Nanobody design against a ribonuclease P protein

The target was the ribonuclease P protein component from Candidatus Woesebacteria.

Target sequence: MYQKKLFGASVLKRGDEKPTRFAFVISKKVNKNASQRNRIKRAMRESVRQSLTHTVKGYDLVFLAKKNIIKKLTEEIMRELNTFLREIKIVK

Starting nanobody, numbered sequentially along the chain like the target: QVQLVETGGGLVQAGGSLRLSCAASGNIDDIIPMGWFRQAPGKQRELVAAIYILGRIKYADSVKGRFTISRDNTKGSVYLQMNSLKPEDTAVYYCAAKTADNYSDKYDYWGRGTQVTVSS

A model of the two together, with the target as the first chain:
Amino acid sequence: MYQKKLFGASVLKRGDEKPTRFAFVISKKVNKNASQRNRIKRAMRESVRQSLTHTVKGYDLVFLAKKNIIKKLTEEIMRELNTFLREIKIVK
Amino acid sequence: QVQLVETGGGLVQAGGSLRLSCAASGNIDDIIPMGWFRQAPGKQRELVAAIYILGRIKYADSVKGRFTISRDNTKGSVYLQMNSLKPEDTAVYYCAAKTADNYSDKYDYWGRGTQVTVSS
Repeated sequence: MYQKKLFGASVLKRGDEKPTRFAFVISKKVNKNASQRNRIKRAMRESVRQSLTHTVKGYDLVFLAKKNIIKKLTEEIMRELNTFLREIKIVK
Repeated sequence: QVQLVETGGGLVQAGGSLRLSCAASGNIDDIIPMGWFRQAPGKQRELVAAIYILGRIKYADSVKGRFTISRDNTKGSVYLQMNSLKPEDTAVYYCAAKTADNYSDKYDYWGRGTQVTVSS
């Protein structure tokens, strides 16, 4: 599992050529407010959507939001996630 | 909080079958992977099978083709069907779960275990 400031990330290789799948998980222990959890999920999903055409196939990625993500703007969340995806070479 | 309770252990002859069940209760919506581990006397605890949130399944090489893990997402229950059992499968079997606020590679919730004994 990768440790980043805003999230933890699990990267699993499936061994097939199907599209990479993403899960974005925010525990109620991290934030009990459903509207805020949905805002964070939307930001993380949008980051992936913008990168989809450049995404390596055959992986399962699970992102676990950390508490400090709550205070971040959508663009900050997207920047951090996109930087990570390039760092691990899931996105070119 | 998550509580895990294993059932279905017991004594069985070599070549036989057992089905283990793990019931999860509490904040089960936060569970991401669930799995079965086992520990034989004098040995380290080892992963037997795991099922992940996106549906990927992993088996230990020693049980591939003999054991099948499944999950009922609505109840947070996980099952282990064990076929063609061997004496070397004798161990305490533990259900384990990892929750979404655990950022390590370690499982943080464990059942008390159920004994499986395979006689020759």

Every structure and outcome described here was computed, and none was measured.

1. The first candidate changed the nanobody's aspartate 30 to glutamine, leucine 54 to tyrosine and serine 104 to isoleucine, and the calculation strongly disfavored it. In the parent sequence, Asp30 in CDR1 hydrogen-bonded to target Ser27, while Ser104 in CDR3 only grazed the target. Leu54 in CDR2 lay against target Arg21, Phe22, Ala23, Asp60 and Val62, where tyrosine may have been too bulky. No reliable pose emerged.

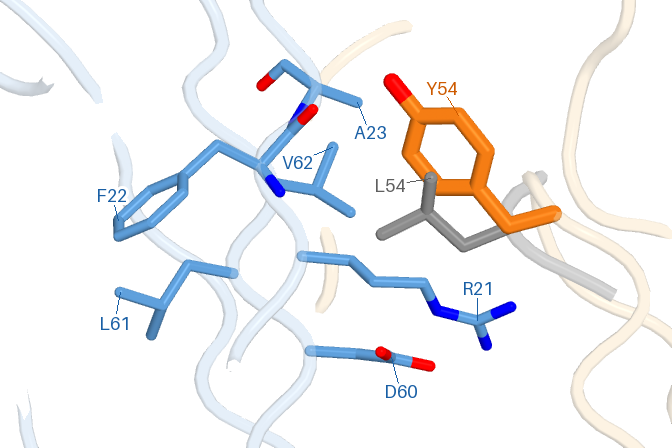
Leucine 54 to tyrosine, overlaid on the parent pose near target Arg21, Ala23 and Val62, with the old side chain gray, the new one orange and target residues blue. Here and below, any dashes link polar atoms that lie close in one sampled model; the discussion ignores those that don't recur across predictions.

2. Tyrosine 52 to phenylalanine, alanine 100 to isoleucine and tyrosine 103 to phenylalanine were together strongly disfavored. Tyr52 had rested on target Leu12, Ala100 on target Val25 and Ser27, and Tyr103 on target Leu64, Ala65 and Lys66. Lost hydroxyls or added bulk could explain the result, but the candidate's placement was too uncertain to tell.

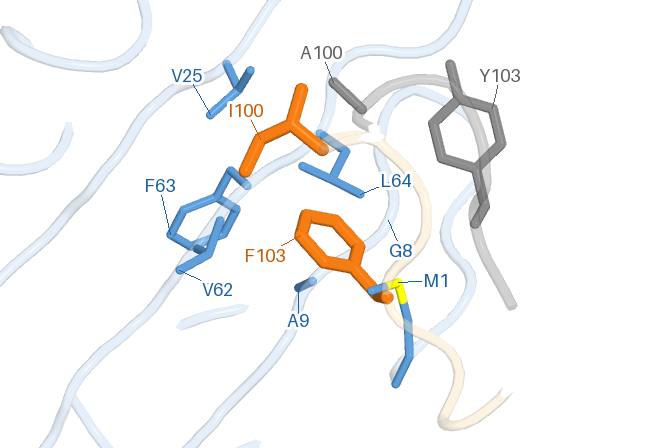
Tyrosine 103 to phenylalanine and alanine 100 to isoleucine, overlaid on the parent pose near target Val25 and Leu64.

3. Changing lysine 98 to valine and asparagine 102 to valine was heavily disfavored. Both CDR3 residues had only brushed target Leu64, and Lys98 also target Met1, so contacts did not explain the result. Two branched side chains may have altered the loop's shape.

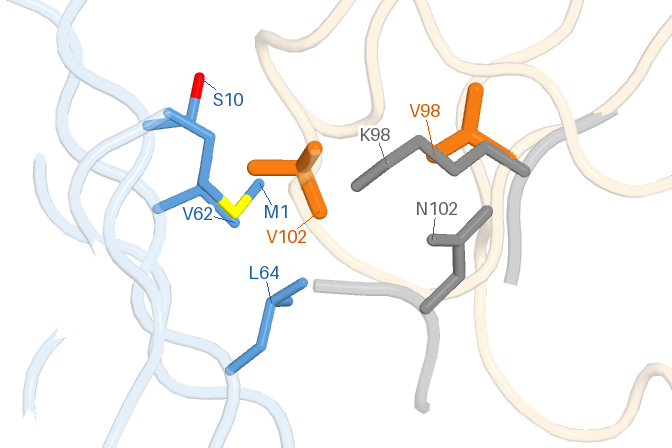
Valines at 98 and 102, overlaid on the parent pose near target Met1 and Leu64.

4. With tyrosine 103 to threonine and serine 104 to tyrosine, the candidate was strongly disfavored and had no dependable pose. Threonine was probably too short to cover target Leu64 through Lys66, and a ring at the peripheral neighboring position evidently did not compensate.

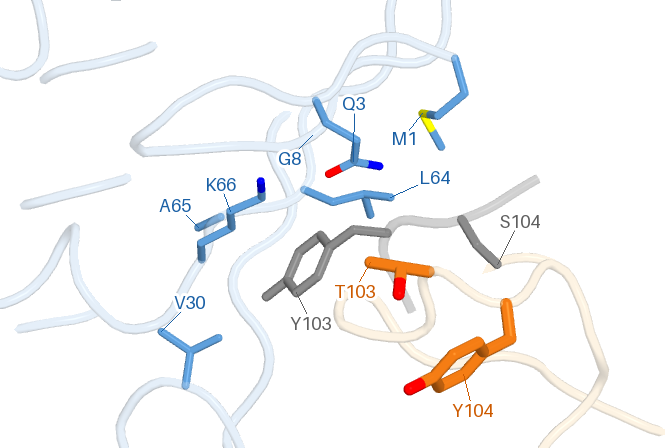
Tyrosine 103 to threonine and serine 104 to tyrosine, with target Gln3, Leu64 and Lys66.

5. Leucine 54 to asparagine with arginine 56 to glutamine was also sharply disfavored. Arg56 had leaned on target Leu12, and Leu54 on a patch including target Ala23 and Val62. Polar amides plausibly suited these greasy surfaces poorly, though the model gave no clear placement.

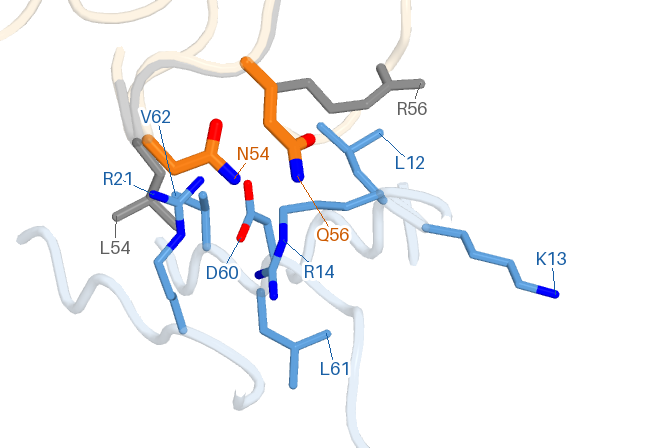
Leucine 54 to asparagine and arginine 56 to glutamine, overlaid on the parent pose near target Leu12, Arg21 and Val62.

6. The calculation strongly disfavored isoleucine 53 to valine with leucine 54 to isoleucine. Both parent residues had touched target Val62, and the backbone of Leu54 had hydrogen-bonded to target Arg21. The replacements stayed hydrophobic yet gave no reliable pose, suggesting that side-chain length or branching mattered here.

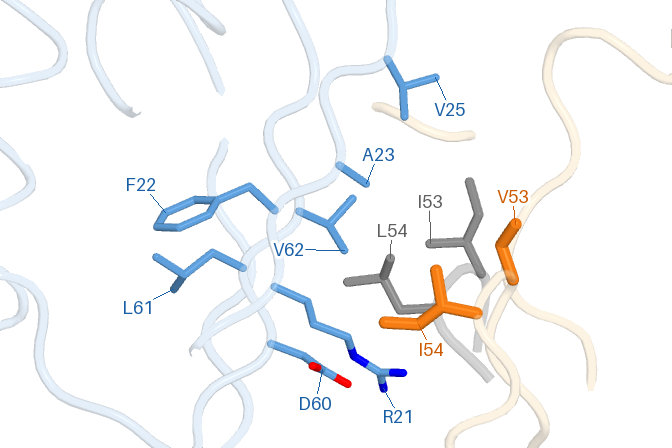
Isoleucine 53 to valine and leucine 54 to isoleucine, overlaid on the parent pose near target Ala23 and Val62.

7. Isoleucine 32 to arginine, arginine 56 to threonine and aspartate 105 to glutamine were disfavored, though less severely. Ile32 had sat against target Val25 and Leu64, an unpromising place for a charge. The contact of Arg56 with target Leu12 and the hydrogen bond from Asp105 to the backbone of target Met1 were also at stake, and the pose was unresolved.

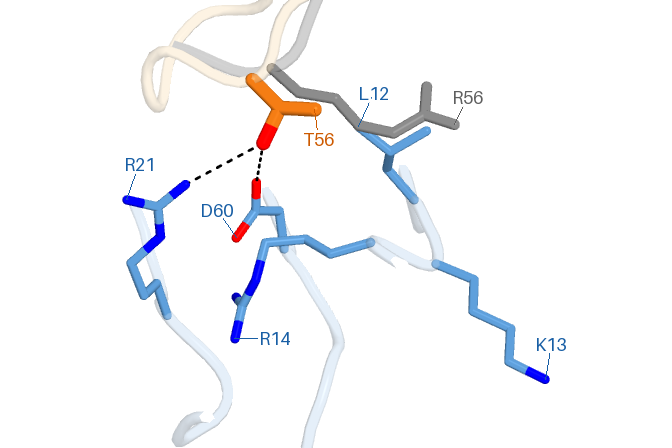
Arginine 56 to threonine, with target Leu12, Lys13 and Arg14.

8. Arginine 56 to serine with tyrosine 103 to serine was strongly disfavored. Small serines presumably left target Leu12 and Leu64 poorly covered, and the nanobody found no convincing position.

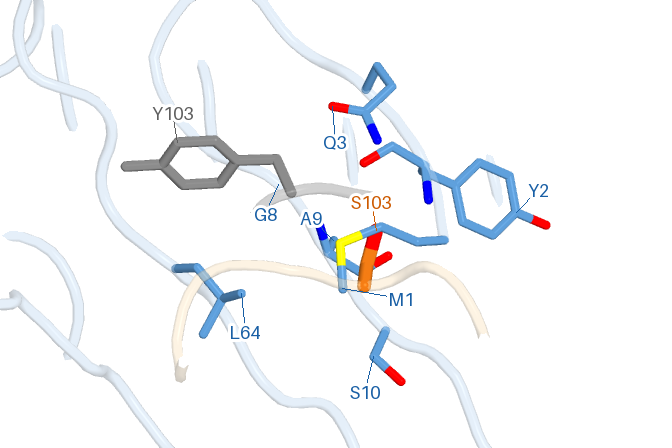
Tyrosine 103 to serine, overlaid on the parent pose near target Gln3 and Leu64.

9. The calculation heavily disfavored proline 33 to arginine with aspartate 105 to phenylalanine. Pro33 had made no lasting contact, whereas Asp105 had hydrogen-bonded to the backbone of target Met1. A phenyl ring cannot make that bond, a possible reason for the uncertain pose.

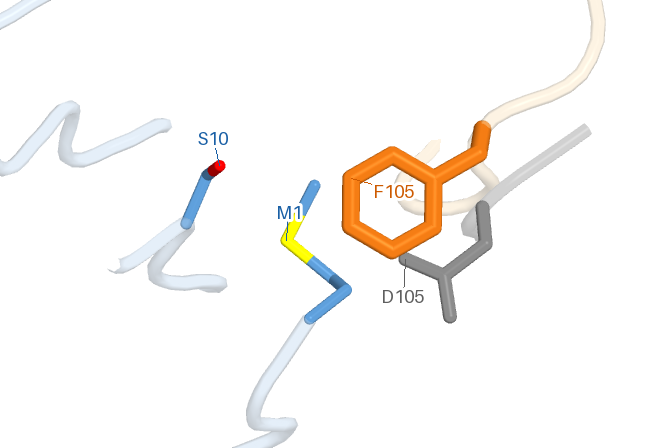
Aspartate 105 to phenylalanine, with target Met1 and Ser10.

10. Aspartate 30 to serine, leucine 54 to tyrosine and aspartate 101 to asparagine made a strongly disfavored candidate with no settled pose. The aspartates had supplied a hydrogen bond to target Ser27 and a salt bridge to target Lys29, respectively. Neutral asparagine could not keep the bridge, and tyrosine again may have crowded position 54.

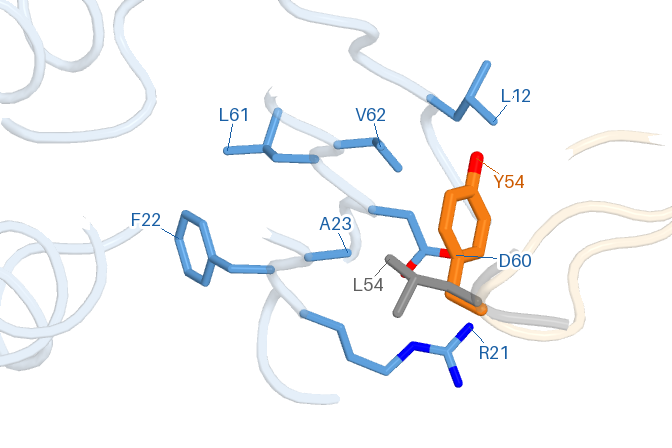
Leucine 54 to tyrosine, overlaid on the parent pose near target Arg21, Ala23 and Asp60.

11. Arginine 56 to glycine, alanine 100 to isoleucine and tyrosine 103 to phenylalanine were sharply disfavored. Glycine left no side chain for target Leu12, and isoleucine may have crowded target Val25. No trustworthy pose resulted, and the starting nanobody remained the parent sequence.

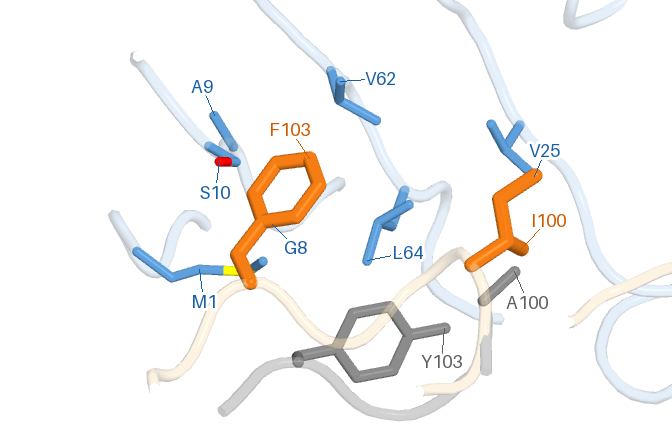
Tyrosine 103 to phenylalanine and alanine 100 to isoleucine, overlaid on the parent pose near target Val25, Val62 and Leu64.

12. Proline 33 to arginine, lysine 58 to asparagine and tyrosine 103 to phenylalanine were favored, and this candidate became the parent sequence. Phe103 lost tyrosine's hydrogen bond to the backbone of target Ala65, but still covered target Leu64 through Lys66 and kept its own backbone bond to target Gln3. The hydroxyl therefore seemed dispensable. Positions 33 and 58 made no persistent contact before or after. Elsewhere, Asp30 gained a hydrogen bond to the backbone of target Lys28, Asp101 gained one to target Ser27, and Ile53 reached target Ala23. No single replacement could be credited.

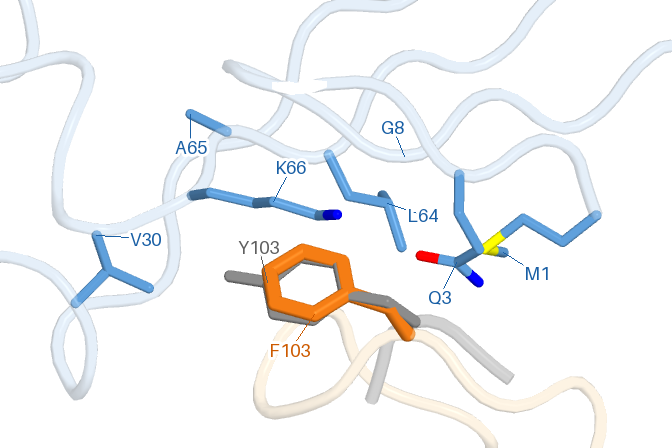
Tyrosine 103 to phenylalanine, with target Gln3, Leu64, Ala65 and Lys66.

13. Alanine 100 to tryptophan, asparagine 102 to glycine and aspartate 105 to asparagine were strongly disfavored, leaving the pose undetermined. Ala100 had nestled among target Val25, Ser27 and Leu64, probably with too little room for tryptophan. Glycine may also have loosened CDR3, and asparagine removed the charge beside target Met1.

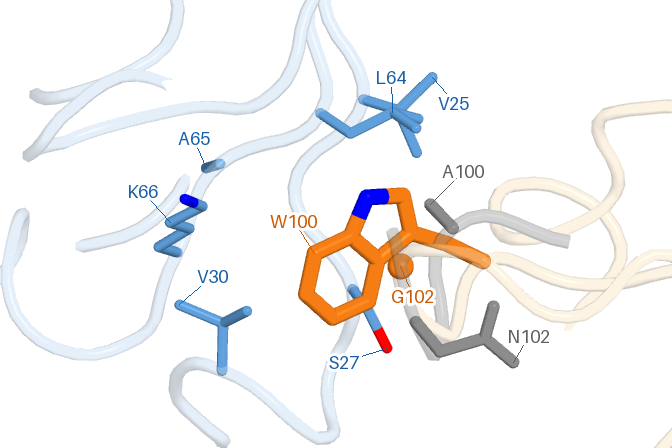
Alanine 100 to tryptophan and asparagine 102 to glycine, with target Val25, Ser27 and Leu64.

14. The calculation strongly disfavored leucine 54 to glutamine with phenylalanine 103 to isoleucine. This put a polar group against target Phe22 and Ala23 and took the flat ring off target Leu64. Either could have accounted for the lack of a clear pose.

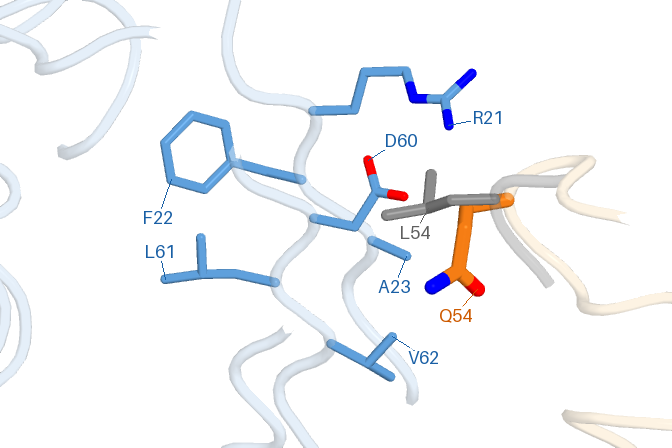
Leucine 54 to glutamine, with target Arg21, Phe22, Ala23 and Asp60.

15. Arginine 56 to leucine with lysine 106 to glutamate was favored, and both were carried into the next parent sequence. Leu56 kept the contact with target Leu12, now with a wholly hydrophobic side chain. Position 106 had no regular contact in either form. Both replacements lowered the nanobody's positive charge, which may have suited a target rich in lysine and arginine.

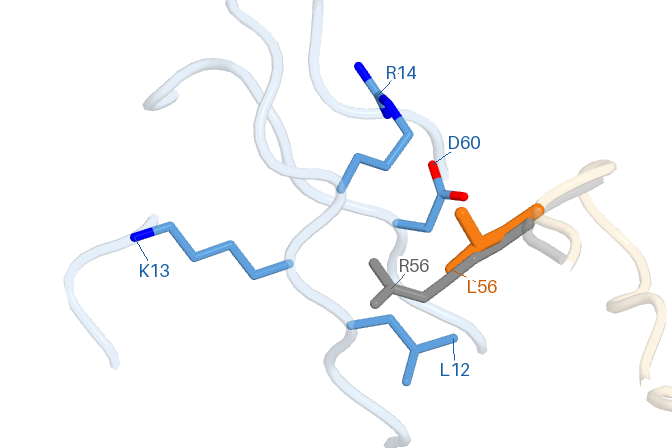
Arginine 56 to leucine, with target Leu12, Lys13 and Arg14.

16. Isoleucine 53 to valine, leucine 54 to tyrosine and alanine 100 to isoleucine were heavily disfavored, with no credible pose. Valine shortened the side chain lying on target Ala23 and Val62, while the other two added bulk at apparently snug sites near target Arg21 and Val25.

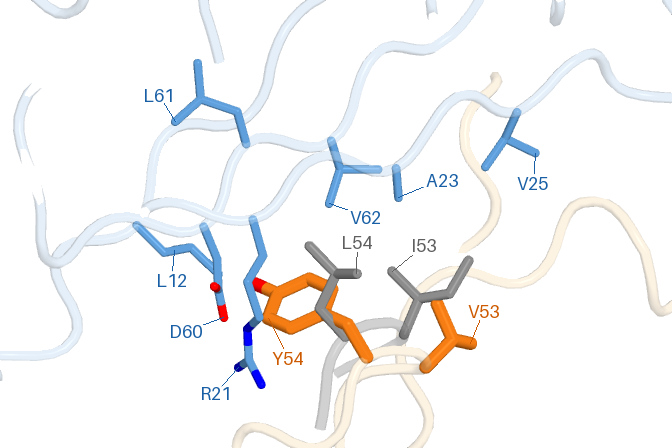
Leucine 54 to tyrosine and isoleucine 53 to valine, overlaid on the parent pose near target Arg21, Ala23 and Val62.

17. Threonine 99 to glycine, phenylalanine 103 to methionine and serine 104 to isoleucine were strongly disfavored. Thr99 and Ser104 had only skimmed target Leu64 and Met1, respectively. The ambiguous pose might have reflected a floppier loop, or flexible methionine standing in poorly for the ring.

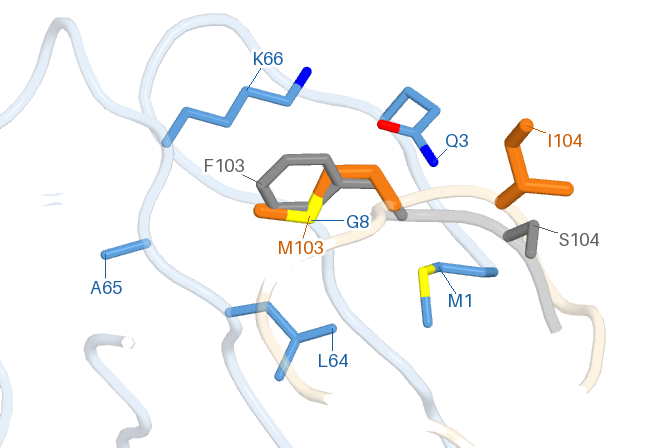
Phenylalanine 103 to methionine and serine 104 to isoleucine, with target Met1, Leu64 and Lys66.

18. Alanine 100 to valine with phenylalanine 103 to asparagine was sharply disfavored. The nanobody was modelled in a different pose, with both positions away from their former partners around target Leu64. Val100 instead met target Arg42 and Thr74, hydrogen-bonding to the former through its backbone, and Asn103 scarcely reached that arginine. These contacts apparently made a poor substitute.

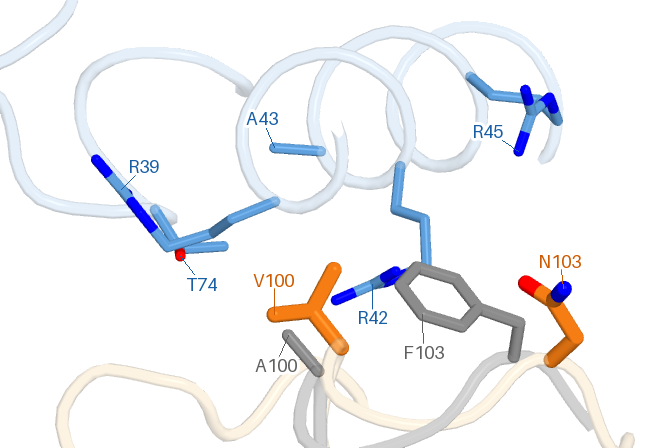
Alanine 100 to valine and phenylalanine 103 to asparagine, with the old binder overlaid on the new pose near target Arg42 and Thr74.

19. Aspartate 30 to glutamine, tyrosine 52 to tryptophan and aspartate 101 to glutamate were favored, and all three were kept. The larger Trp52 ring covered target Ser10 as well as Leu12, and Leu56 now touched target Arg14. Gln30 stayed against target Ser27 and Glu101 against target Lys29, but their predecessors' hydrogen bonds disappeared, as did the contact of Ala100 with target Ser27. Broader CDR2 packing may have outweighed those losses, although the replacements were not separated.

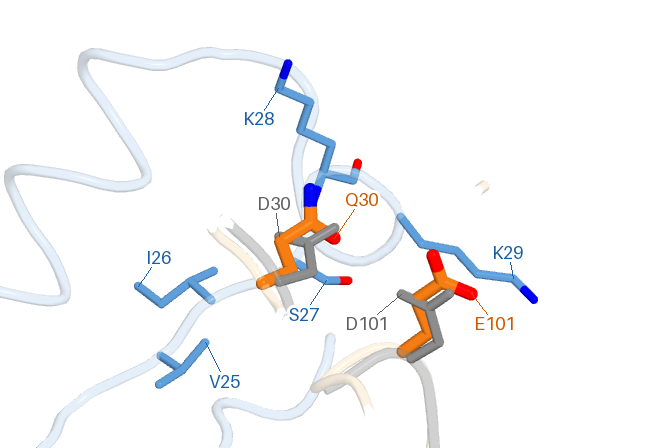
Aspartate 30 to glutamine and aspartate 101 to glutamate, with target Ser27, Lys28 and Lys29.

This candidate was the best overall, strongly favored over the start and with a confidently predicted interface. It combined the replacements from candidates 12, 15 and 19.

Final sequence: QVQLVETGGGLVQAGGSLRLSCAASGNIDQIIRMGWFRQAPGKQRELVAAIWILGLINYADSVKGRFTISRDNTKGSVYLQMNSLKPEDTAVYYCAAKTAENFSDEYDYWGRGTQVTVSS

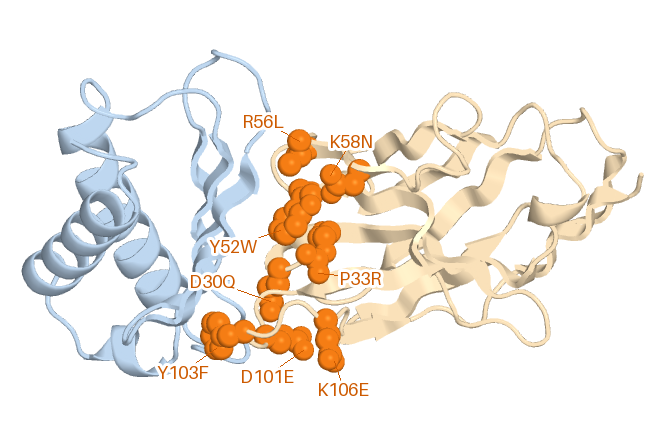
The final complex, with the target pale blue, the nanobody pale orange and side chains that differ from the start as orange spheres.

The predictions favored a binder that covered the target's exposed strands with closely fitting hydrophobic side chains. In CDR2, that meant Trp52 and Leu56 over target Leu12, Ile53 on target Val62, and Leu54 against target Phe22 and Ala23, with its backbone bonded to target Arg21. Ile32 and a small Ala100 shared target Val25 and Leu64, and an aromatic ring at 103 covered target Leu64 through Lys66. Polar residues suited the edges, with Gln30 by target Ser27, an acid at 101 by target Lys29, and Asp105 bonded to the backbone of target Met1.

The calculation disfavored every candidate that replaced Leu54, enlarged Ala100, removed the ring at 103 or changed Asp105, so those are the changes to avoid first. Because replacements always came in groups, these preferences remain inferences: arginine at 33, glutamine at 30 and phenylalanine at 103 each appeared in both favored and disfavored candidates.